# Recognition of a helical histidine site by an antibody Fv

A histidine on a helix of the target lies at the centre of this site, where the antibody's heavy and light chains meet. The target is a putative Se/S carrier protein-like domain-containing protein from Clostridia, possibly represented here by a single domain. All structures and binding changes are computed predictions, not laboratory measurements.

Target sequence: MEDILFTFHNTHHSILAEKILLEANIPVKVMPMPEVITAGCGLCLRLPEADGLCAYHLLKSSSISPRGIYRKNSGLYVELQIETLHT

Starting Fv: VH: QITLKESGPTLVKPTQTLTLTCTFSGFSLDDVLIDVSWIRQPPGKALEWLASIHWYDFKFYNPSLKSRLTVTKDTSKNQVVLTMTNMDPVDTATYYCARSYMGVYDYWGQGTLVTVSS VL: DIQMTQSPSSLSTSVGDRVTITCRASQDIDNKLAWYQQKPGKAPKLLIYDATSLQSGVASRFSGSGSGTDFTFTISSLQPEDVATYFCQQYYEDPFTFGQGTKLEIK

Backbone model:
Amino acid sequence: MEDILFTFHNTHHSILAEKILLEANIPVKVMPMPEVITAGCGLCLRLPEADGLCAYHLLKSSSISPRGIYRKNSGLYVELQIETLHT
Amino acid sequence: QITLKESGPTLVKPTQTLTLTCTFSGFSLDDVLIDVSWIRQPPGKALEWLASIHWYDFKFYNPSLKSRLTVTKDTSKNQVVLTMTNMDPVDTATYYCARSYMGVYDYWGQGTLVTVSS
Amino acid sequence: DIQMTQSPSSLSTSVGDRVTITCRASQDIDNKLAWYQQKPGKAPKLLIYDATSLQSGVASRFSGSGSGTDFTFTISSLQPEDVATYFCQQYYEDPFTFGQGTKLEIK
């Protein structure tokens, strides 16, 4: 199963999101923001795609909206829409 | 009561490295919602965020200055240290350290004016 | 980067007058906007956070309104001690950015 990336508007949201998702037993990893997505410094979260919809709703319930959701496809990141995530 | 205070040199020469220390009291960096940030203000200009350091030792830098900045902390001394390399006269500014709660700066140090000139 | 544009750049008015300062963000920042007061030679002081919420210990004559891209800061009745520069800050998206300030003076 491929992993997806959740990106966030700011670092505070990335750090808080990691805490929320780990407490919900979603296996997230913090990683540096890929430069192809944005040229700034920052953090994003890597998690299993199967957990993506649950993770999104958990974060929304805590007033955290991911800036973007991505899947790596043939060396490129493809942005996903929340409606395309499966349970 | 929460306080922060900046210390370090007030005059540096071009190309030198600036090192500033923020000593704080009344809180600790053991809350994920809290950070200590460095912010500067050139005379008569807008404030500019430089760097932040968090409880997890996550460090974040203004992308336009990232190659020149390093921020570290010493939790046993309640200190945060900013290093900025290759100083230039355009870097003349008042440098503040501030506590942030989720990005809002609710407590500030008094600031220190750093002048960069020959 | 999100640009914060304040207007006016300076303002001179009388004690007791209502003061209005605006801040416009270059993109939607929800309500993630703070207002600060900075007196000459002093550090900034937080007045308003989340666009409308008054920080503890701040006088009730200060208020904020707006969301999205257009925000307003108001002093209901100007006092002599309110001579300062006022500026906004967005904390919606990194890097956090500040308005260039509005210098407030008394006639």

The prefixes H: and L: mark the binder's heavy and light chains, and unprefixed residues belong to the target. Numbering is sequential along each chain and follows no antibody scheme.

In the starting model, the central histidine, His12, hydrogen-bonds to H:Asp35 and is surrounded by H:His54, H:Met102 and L:Phe96. Heavy-chain loops cover the hydrophobic Ile15, Leu16 and Leu43, while CDR-L3 follows His9, Asn10 and Thr11. Each candidate makes one replacement in the running best and is compared with it.

## 1. H:p.Phe58Tyr

If H:p.Phe58Tyr is made, the binder is predicted to bind the target better. The CDR-H2 phenylalanine rests against Ile15 and Leu43. Tyrosine preserves that packing, reaches Val30 and hydrogen-bonds to Glu18, so its hydroxyl appears to suit the polar rim of a hydrophobic patch. Nearby, H:Val32 gains contact with Leu16, and H:Trp55 with Ile15. This candidate becomes the running best.

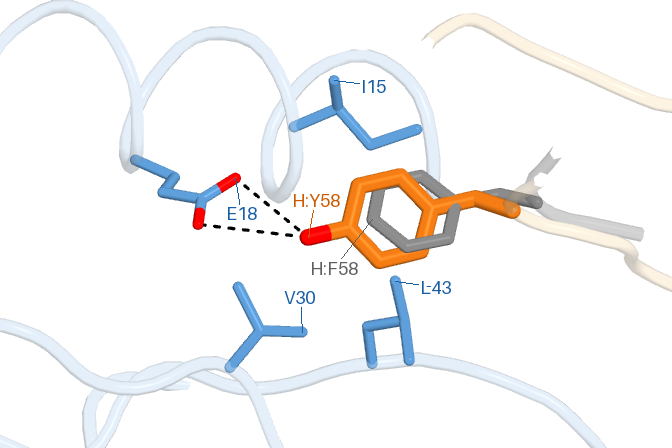
H:p.Phe58Tyr, with the old side chain in gray, the new one in orange, and target Ile15, Glu18, Val30 and Leu43 in blue. In every panel, a dashed line is a polar contact in that particular model; the description keeps to bonds found in a majority of the models.

## 2. H:p.Phe60Ser

With H:p.Phe60Ser, predicted binding is likely to be far poorer. This CDR-H2 ring lies across Thr11, Ile15, Gly42 and Leu43. The serine variant cannot be placed reliably on the target, so lost hydrophobic cover is only a tentative explanation. The running best is unchanged.

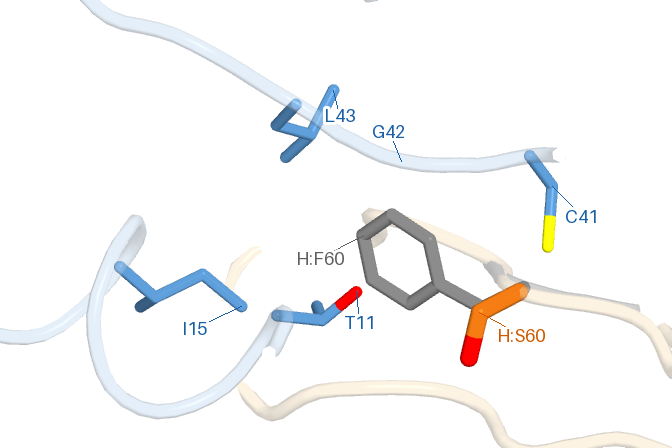
H:p.Phe60Ser superimposed on the earlier design's pose, beside target Thr11, Ile15, Cys41, Gly42 and Leu43.

## 3. L:p.Tyr92Ala

Incorporating L:p.Tyr92Ala is expected to reduce affinity. The CDR-L3 tyrosine lies against His9 and hydrogen-bonds to it, while its backbone bonds to Asn10. Alanine keeps only the backbone interaction, which suggests that the hold on His9 matters. Around His12, H:Asp35 gains packing but H:Ser100 loses a hydrogen bond. Tyrosine stays.

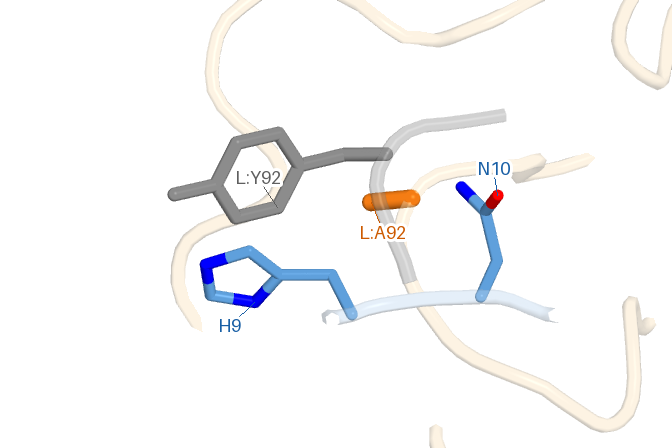
L:p.Tyr92Ala beside target His9 and Asn10.

## 4. H:p.Trp55Ile

Here H:p.Trp55Ile is examined, and modelled binding is enhanced by it. Tryptophan in CDR-H2 leans on Ile15, whereas isoleucine only grazes it, and H:Val32 loses its contact with Leu16. These losses do not explain the gain, although a less bulky residue may let the loop settle more favorably. The replacement is carried forward.

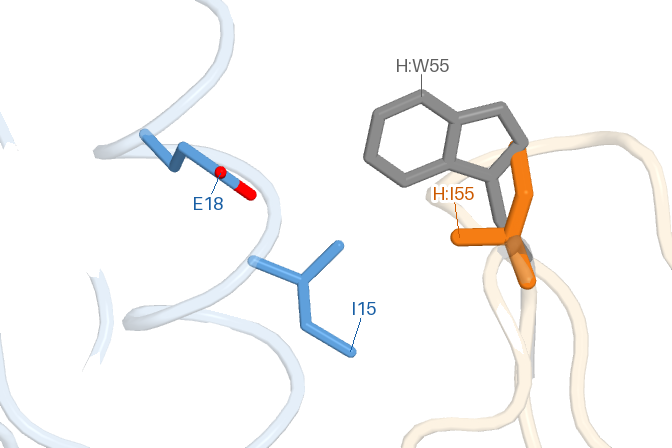
H:p.Trp55Ile with target Ile15 and Glu18.

## 5. L:p.Glu93Thr

For L:p.Glu93Thr, the prediction is a probable impairment. The CDR-L3 glutamate packs against His9, hydrogen-bonds to it and forms a salt bridge with Arg67. Threonine, shorter and neutral, scarcely reaches either, and the framework residue H:Pro63 also parts from Gly40. Both reach and charge seem useful here, and glutamate is retained.

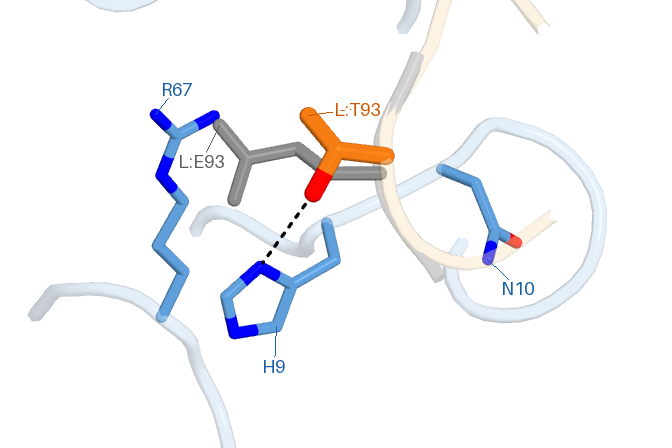
L:p.Glu93Thr near target His9, Asn10 and Arg67.

## 6. H:p.Ser100Lys

If H:p.Ser100Lys is made, the binder is predicted to bind far worse. Serine in CDR-H3 hydrogen-bonds to His12, but lysine finds no lasting partner on the target. His12 also loses its hydrogen bond to H:Asp35 and its packing with H:His54 and L:Phe96. The long, charged side chain apparently disrupts the whole histidine pocket, and the candidate is set aside.

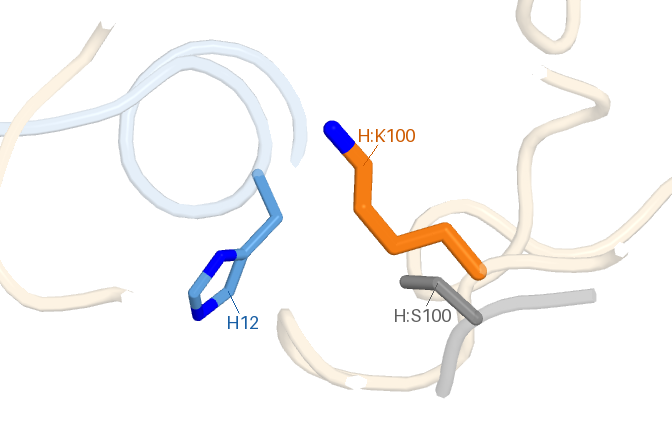
H:p.Ser100Lys beside target His12.

## 7. H:p.Tyr58Ile

With H:p.Tyr58Ile, binding is expected to be much poorer. Tyrosine spans Ile15, Glu18, Val30 and Leu43 and hydrogen-bonds to the glutamate. Isoleucine has neither the flat ring nor the hydroxyl, and the variant yields no dependable bound arrangement to inspect. Hydrophobicity alone is presumably insufficient, and tyrosine remains.

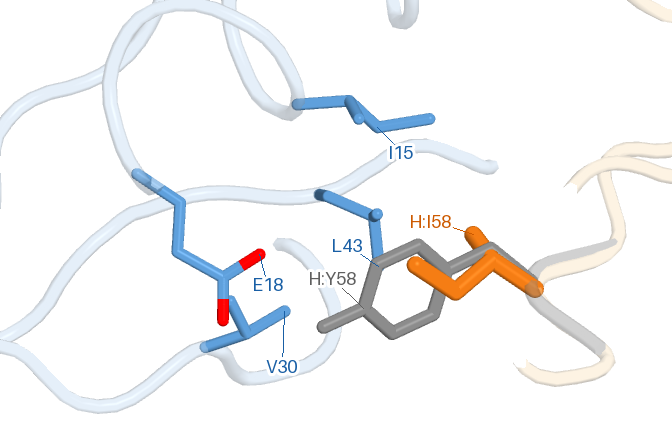
H:p.Tyr58Ile overlaid on the earlier design's pose, with target Ile15, Glu18, Val30 and Leu43.

## 8. L:p.Tyr92Gln

Incorporating L:p.Tyr92Gln lowers predicted affinity. Like alanine, glutamine preserves the backbone bond to Asn10 but gives up the packing and hydrogen bond with His9. Its amide is capable of hydrogen bonding, so the result suggests that the rigid ring supplies both surface and placement of the polar group. The running best keeps tyrosine.

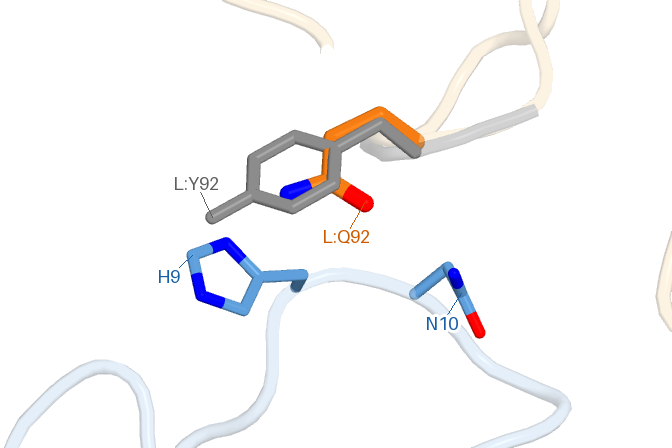
L:p.Tyr92Gln with target His9 and Asn10.

## 9. L:p.Asp94Asn

Here L:p.Asp94Asn is examined, and computed binding is greatly diminished. The CDR-L3 aspartate bonds backbone to backbone with His9, rests on Asn10 and hydrogen-bonds to both the backbone and side chain of Thr11. Asparagine keeps all but the bond to that side chain. H:His54 also loses touch with Thr11, while the L:Tyr91 backbone gains a bond to Asn10.

The two residues are nearly identical in shape, so the likely difference is that a carboxylate accepts hydrogen bonds at both tips, whereas an amide accepts only at its oxygen. Aspartate stays.

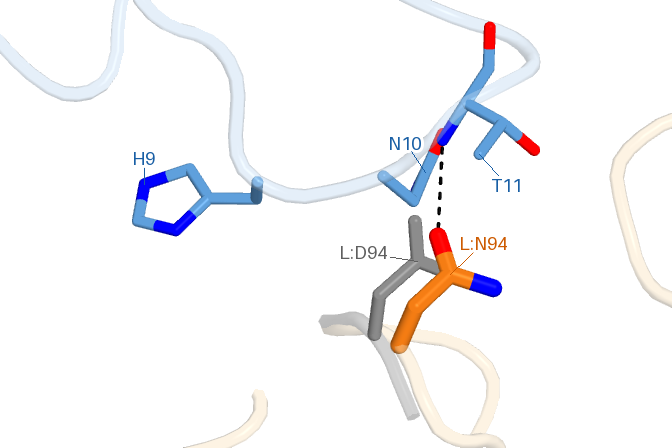
L:p.Asp94Asn alongside target His9, Asn10 and Thr11.

## 10. H:p.Phe60Ser

For H:p.Phe60Ser on the present running best, the prediction is a probable improvement. Phenylalanine now touches Thr11, Cys41 and Gly42, without its earlier contacts to Ile15 and Leu43. Serine retains only Thr11, so the contacts offer no direct reason for the gain.

The same replacement fares far worse in candidate 2, whose only sequence difference is H:Trp55 in place of H:Ile55. The two CDR-H2 positions therefore appear coupled, perhaps through the way the loop sits on the target. This candidate becomes the running best.

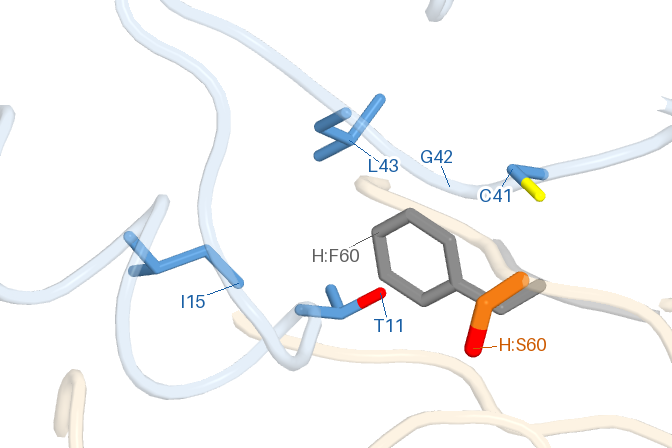
H:p.Phe60Ser with target Thr11, Ile15, Cys41, Gly42 and Leu43.

## 11. H:p.Gly103His

If H:p.Gly103His is made, the binder is expected to bind much worse. The CDR-H3 glycine only brushes His12. The incoming histidine packs against that residue, but L:Phe96 loses its own contact with it. The new side chain may be crowding a pocket that is already filled, and glycine is kept.

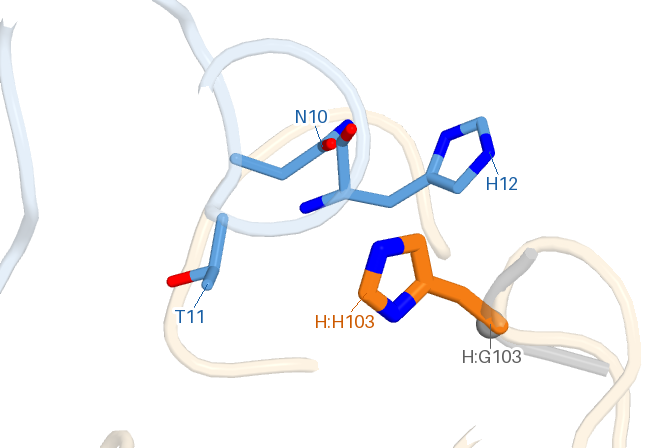
H:p.Gly103His near target Asn10, Thr11 and His12.

## 12. H:p.Ile55Met

With H:p.Ile55Met, predicted binding is likely to be comparable. Isoleucine makes marginal contact with Ile15, and methionine has no persistent target contact. Since tryptophan touches more yet fares worse than isoleucine, direct packing seems not to be this position's main role. Isoleucine remains in the running best.

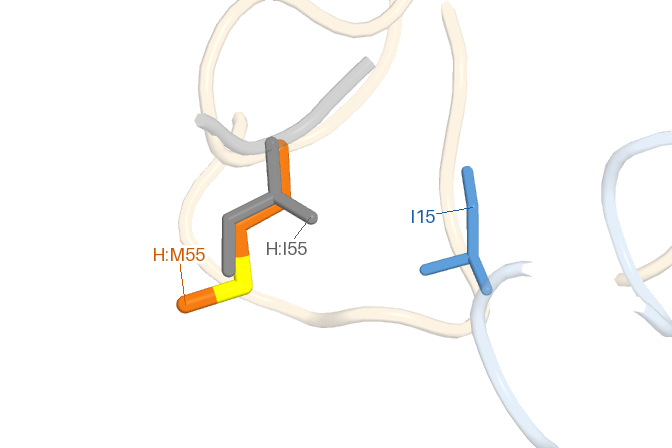
H:p.Ile55Met beside target Ile15.

## 13. H:p.Met102Ser

Incorporating H:p.Met102Ser is not expected to alter affinity appreciably. Methionine in CDR-H3 lies against His12, which serine hardly reaches, while L:Glu93 gains packing with Arg67. Either the methionine contributes little or the new contact offsets its loss. The replacement is not carried forward.

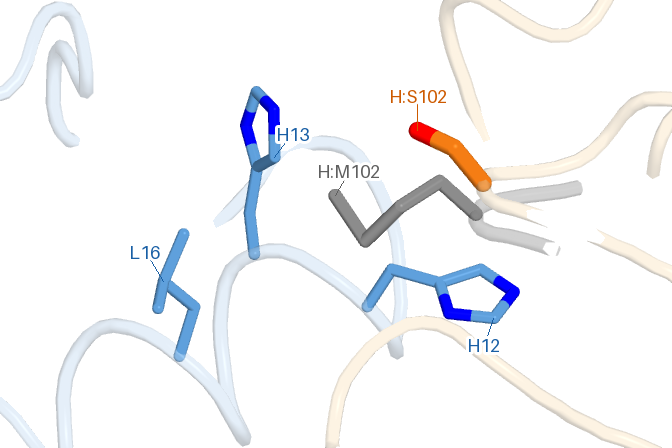
H:p.Met102Ser with target His12, His13 and Leu16.

## 14. L:p.Glu93Lys

Here L:p.Glu93Lys is examined, and modelled binding is diminished by it. Glutamate's interactions with His9 disappear, and its salt bridge gives way to a positive charge close to Arg67. Repulsion may contribute, but neutral threonine also falls short, so the missing glutamate interactions are the likelier common cause. The running best stands.

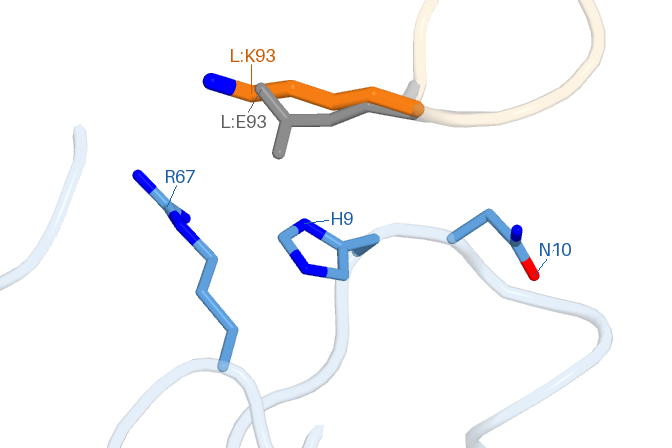
L:p.Glu93Lys near target His9, Asn10 and Arg67.

## 15. H:p.Leu33Ile

For H:p.Leu33Ile, the prediction is probably no real change. Leucine in CDR-H1 rests on Leu16, whereas its isomer leaves that residue and just skims His12. The leucine's contact thus seems to carry little weight. With no clear advantage in the exchange, leucine stays.

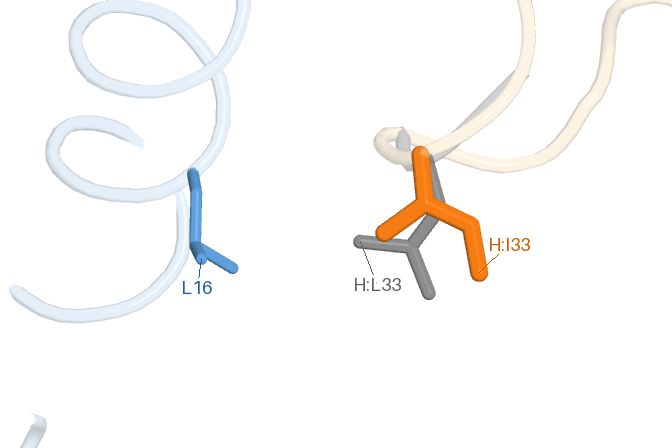
H:p.Leu33Ile beside target Leu16.

## 16. H:p.Gly103Thr

If H:p.Gly103Thr is made, the binder is predicted to bind worse. Threonine turns glycine's glancing approach to His12 into packing, but H:Met102 and L:Phe96 both lose contact with that histidine. The penalty is milder than with the larger H:His103, consistent with limited room. Glycine is retained.

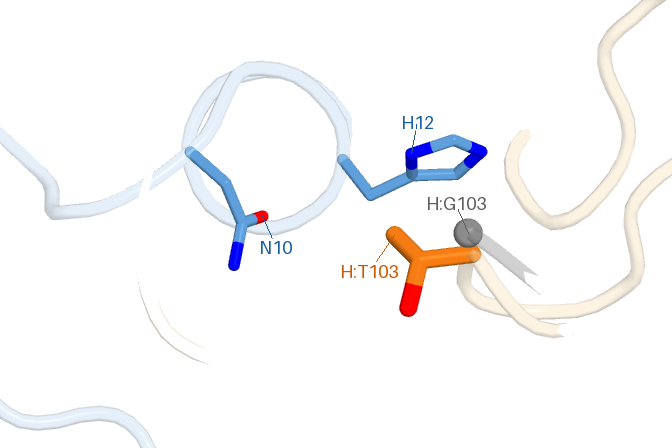
H:p.Gly103Thr with target Asn10 and His12.

## The best design and the site's preferences

Candidate 10 is the best overall. It combines H:p.Trp55Ile, H:p.Phe58Tyr and H:p.Phe60Ser, has a confidently modelled interface, and is predicted to bind far better than the starting Fv.

Final Fv: VH: QITLKESGPTLVKPTQTLTLTCTFSGFSLDDVLIDVSWIRQPPGKALEWLASIHIYDYKSYNPSLKSRLTVTKDTSKNQVVLTMTNMDPVDTATYYCARSYMGVYDYWGQGTLVTVSS VL: DIQMTQSPSSLSTSVGDRVTITCRASQDIDNKLAWYQQKPGKAPKLLIYDATSLQSGVASRFSGSGSGTDFTFTISSLQPEDVATYFCQQYYEDPFTFGQGTKLEIK

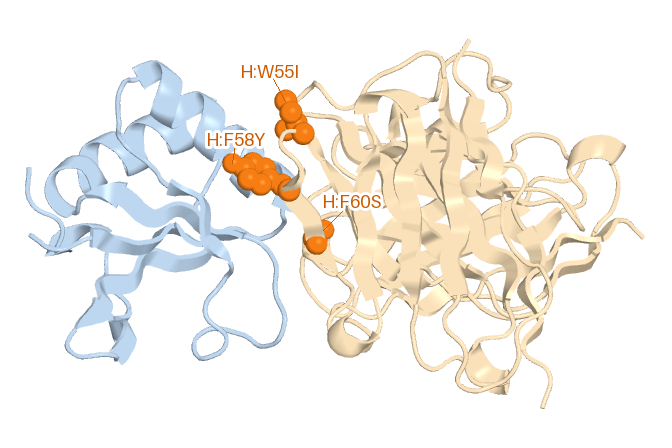
The whole final complex, with the target in pale blue, the binder in pale orange and the side chains that differ from the start as orange spheres.

Around His12, the predictions favor an uncrowded pocket formed by H:Asp35, H:His54 and L:Phe96, with the small H:Ser100 and H:Gly103 alongside. In CDR-L3 they favor the ring and hydroxyl of L:Tyr92 against His9, the long acidic L:Glu93 toward His9 and Arg67, and the carboxylate of L:Asp94 at Thr11.

Over Ile15, Val30 and Leu43, the preferred residue is H:Tyr58, an aromatic whose hydroxyl reaches Glu18. Nearby, H:Ile55 is favored over tryptophan, with methionine comparable, and H:Ser60 helps alongside H:Ile55 but is strongly disfavored alongside H:Trp55. H:Leu33 and H:Met102 tolerate the replacements examined.

The predictions argue against adding bulk beside His12, removing either CDR-L3 carboxylate, or exchanging the interface tyrosines for non-aromatic side chains.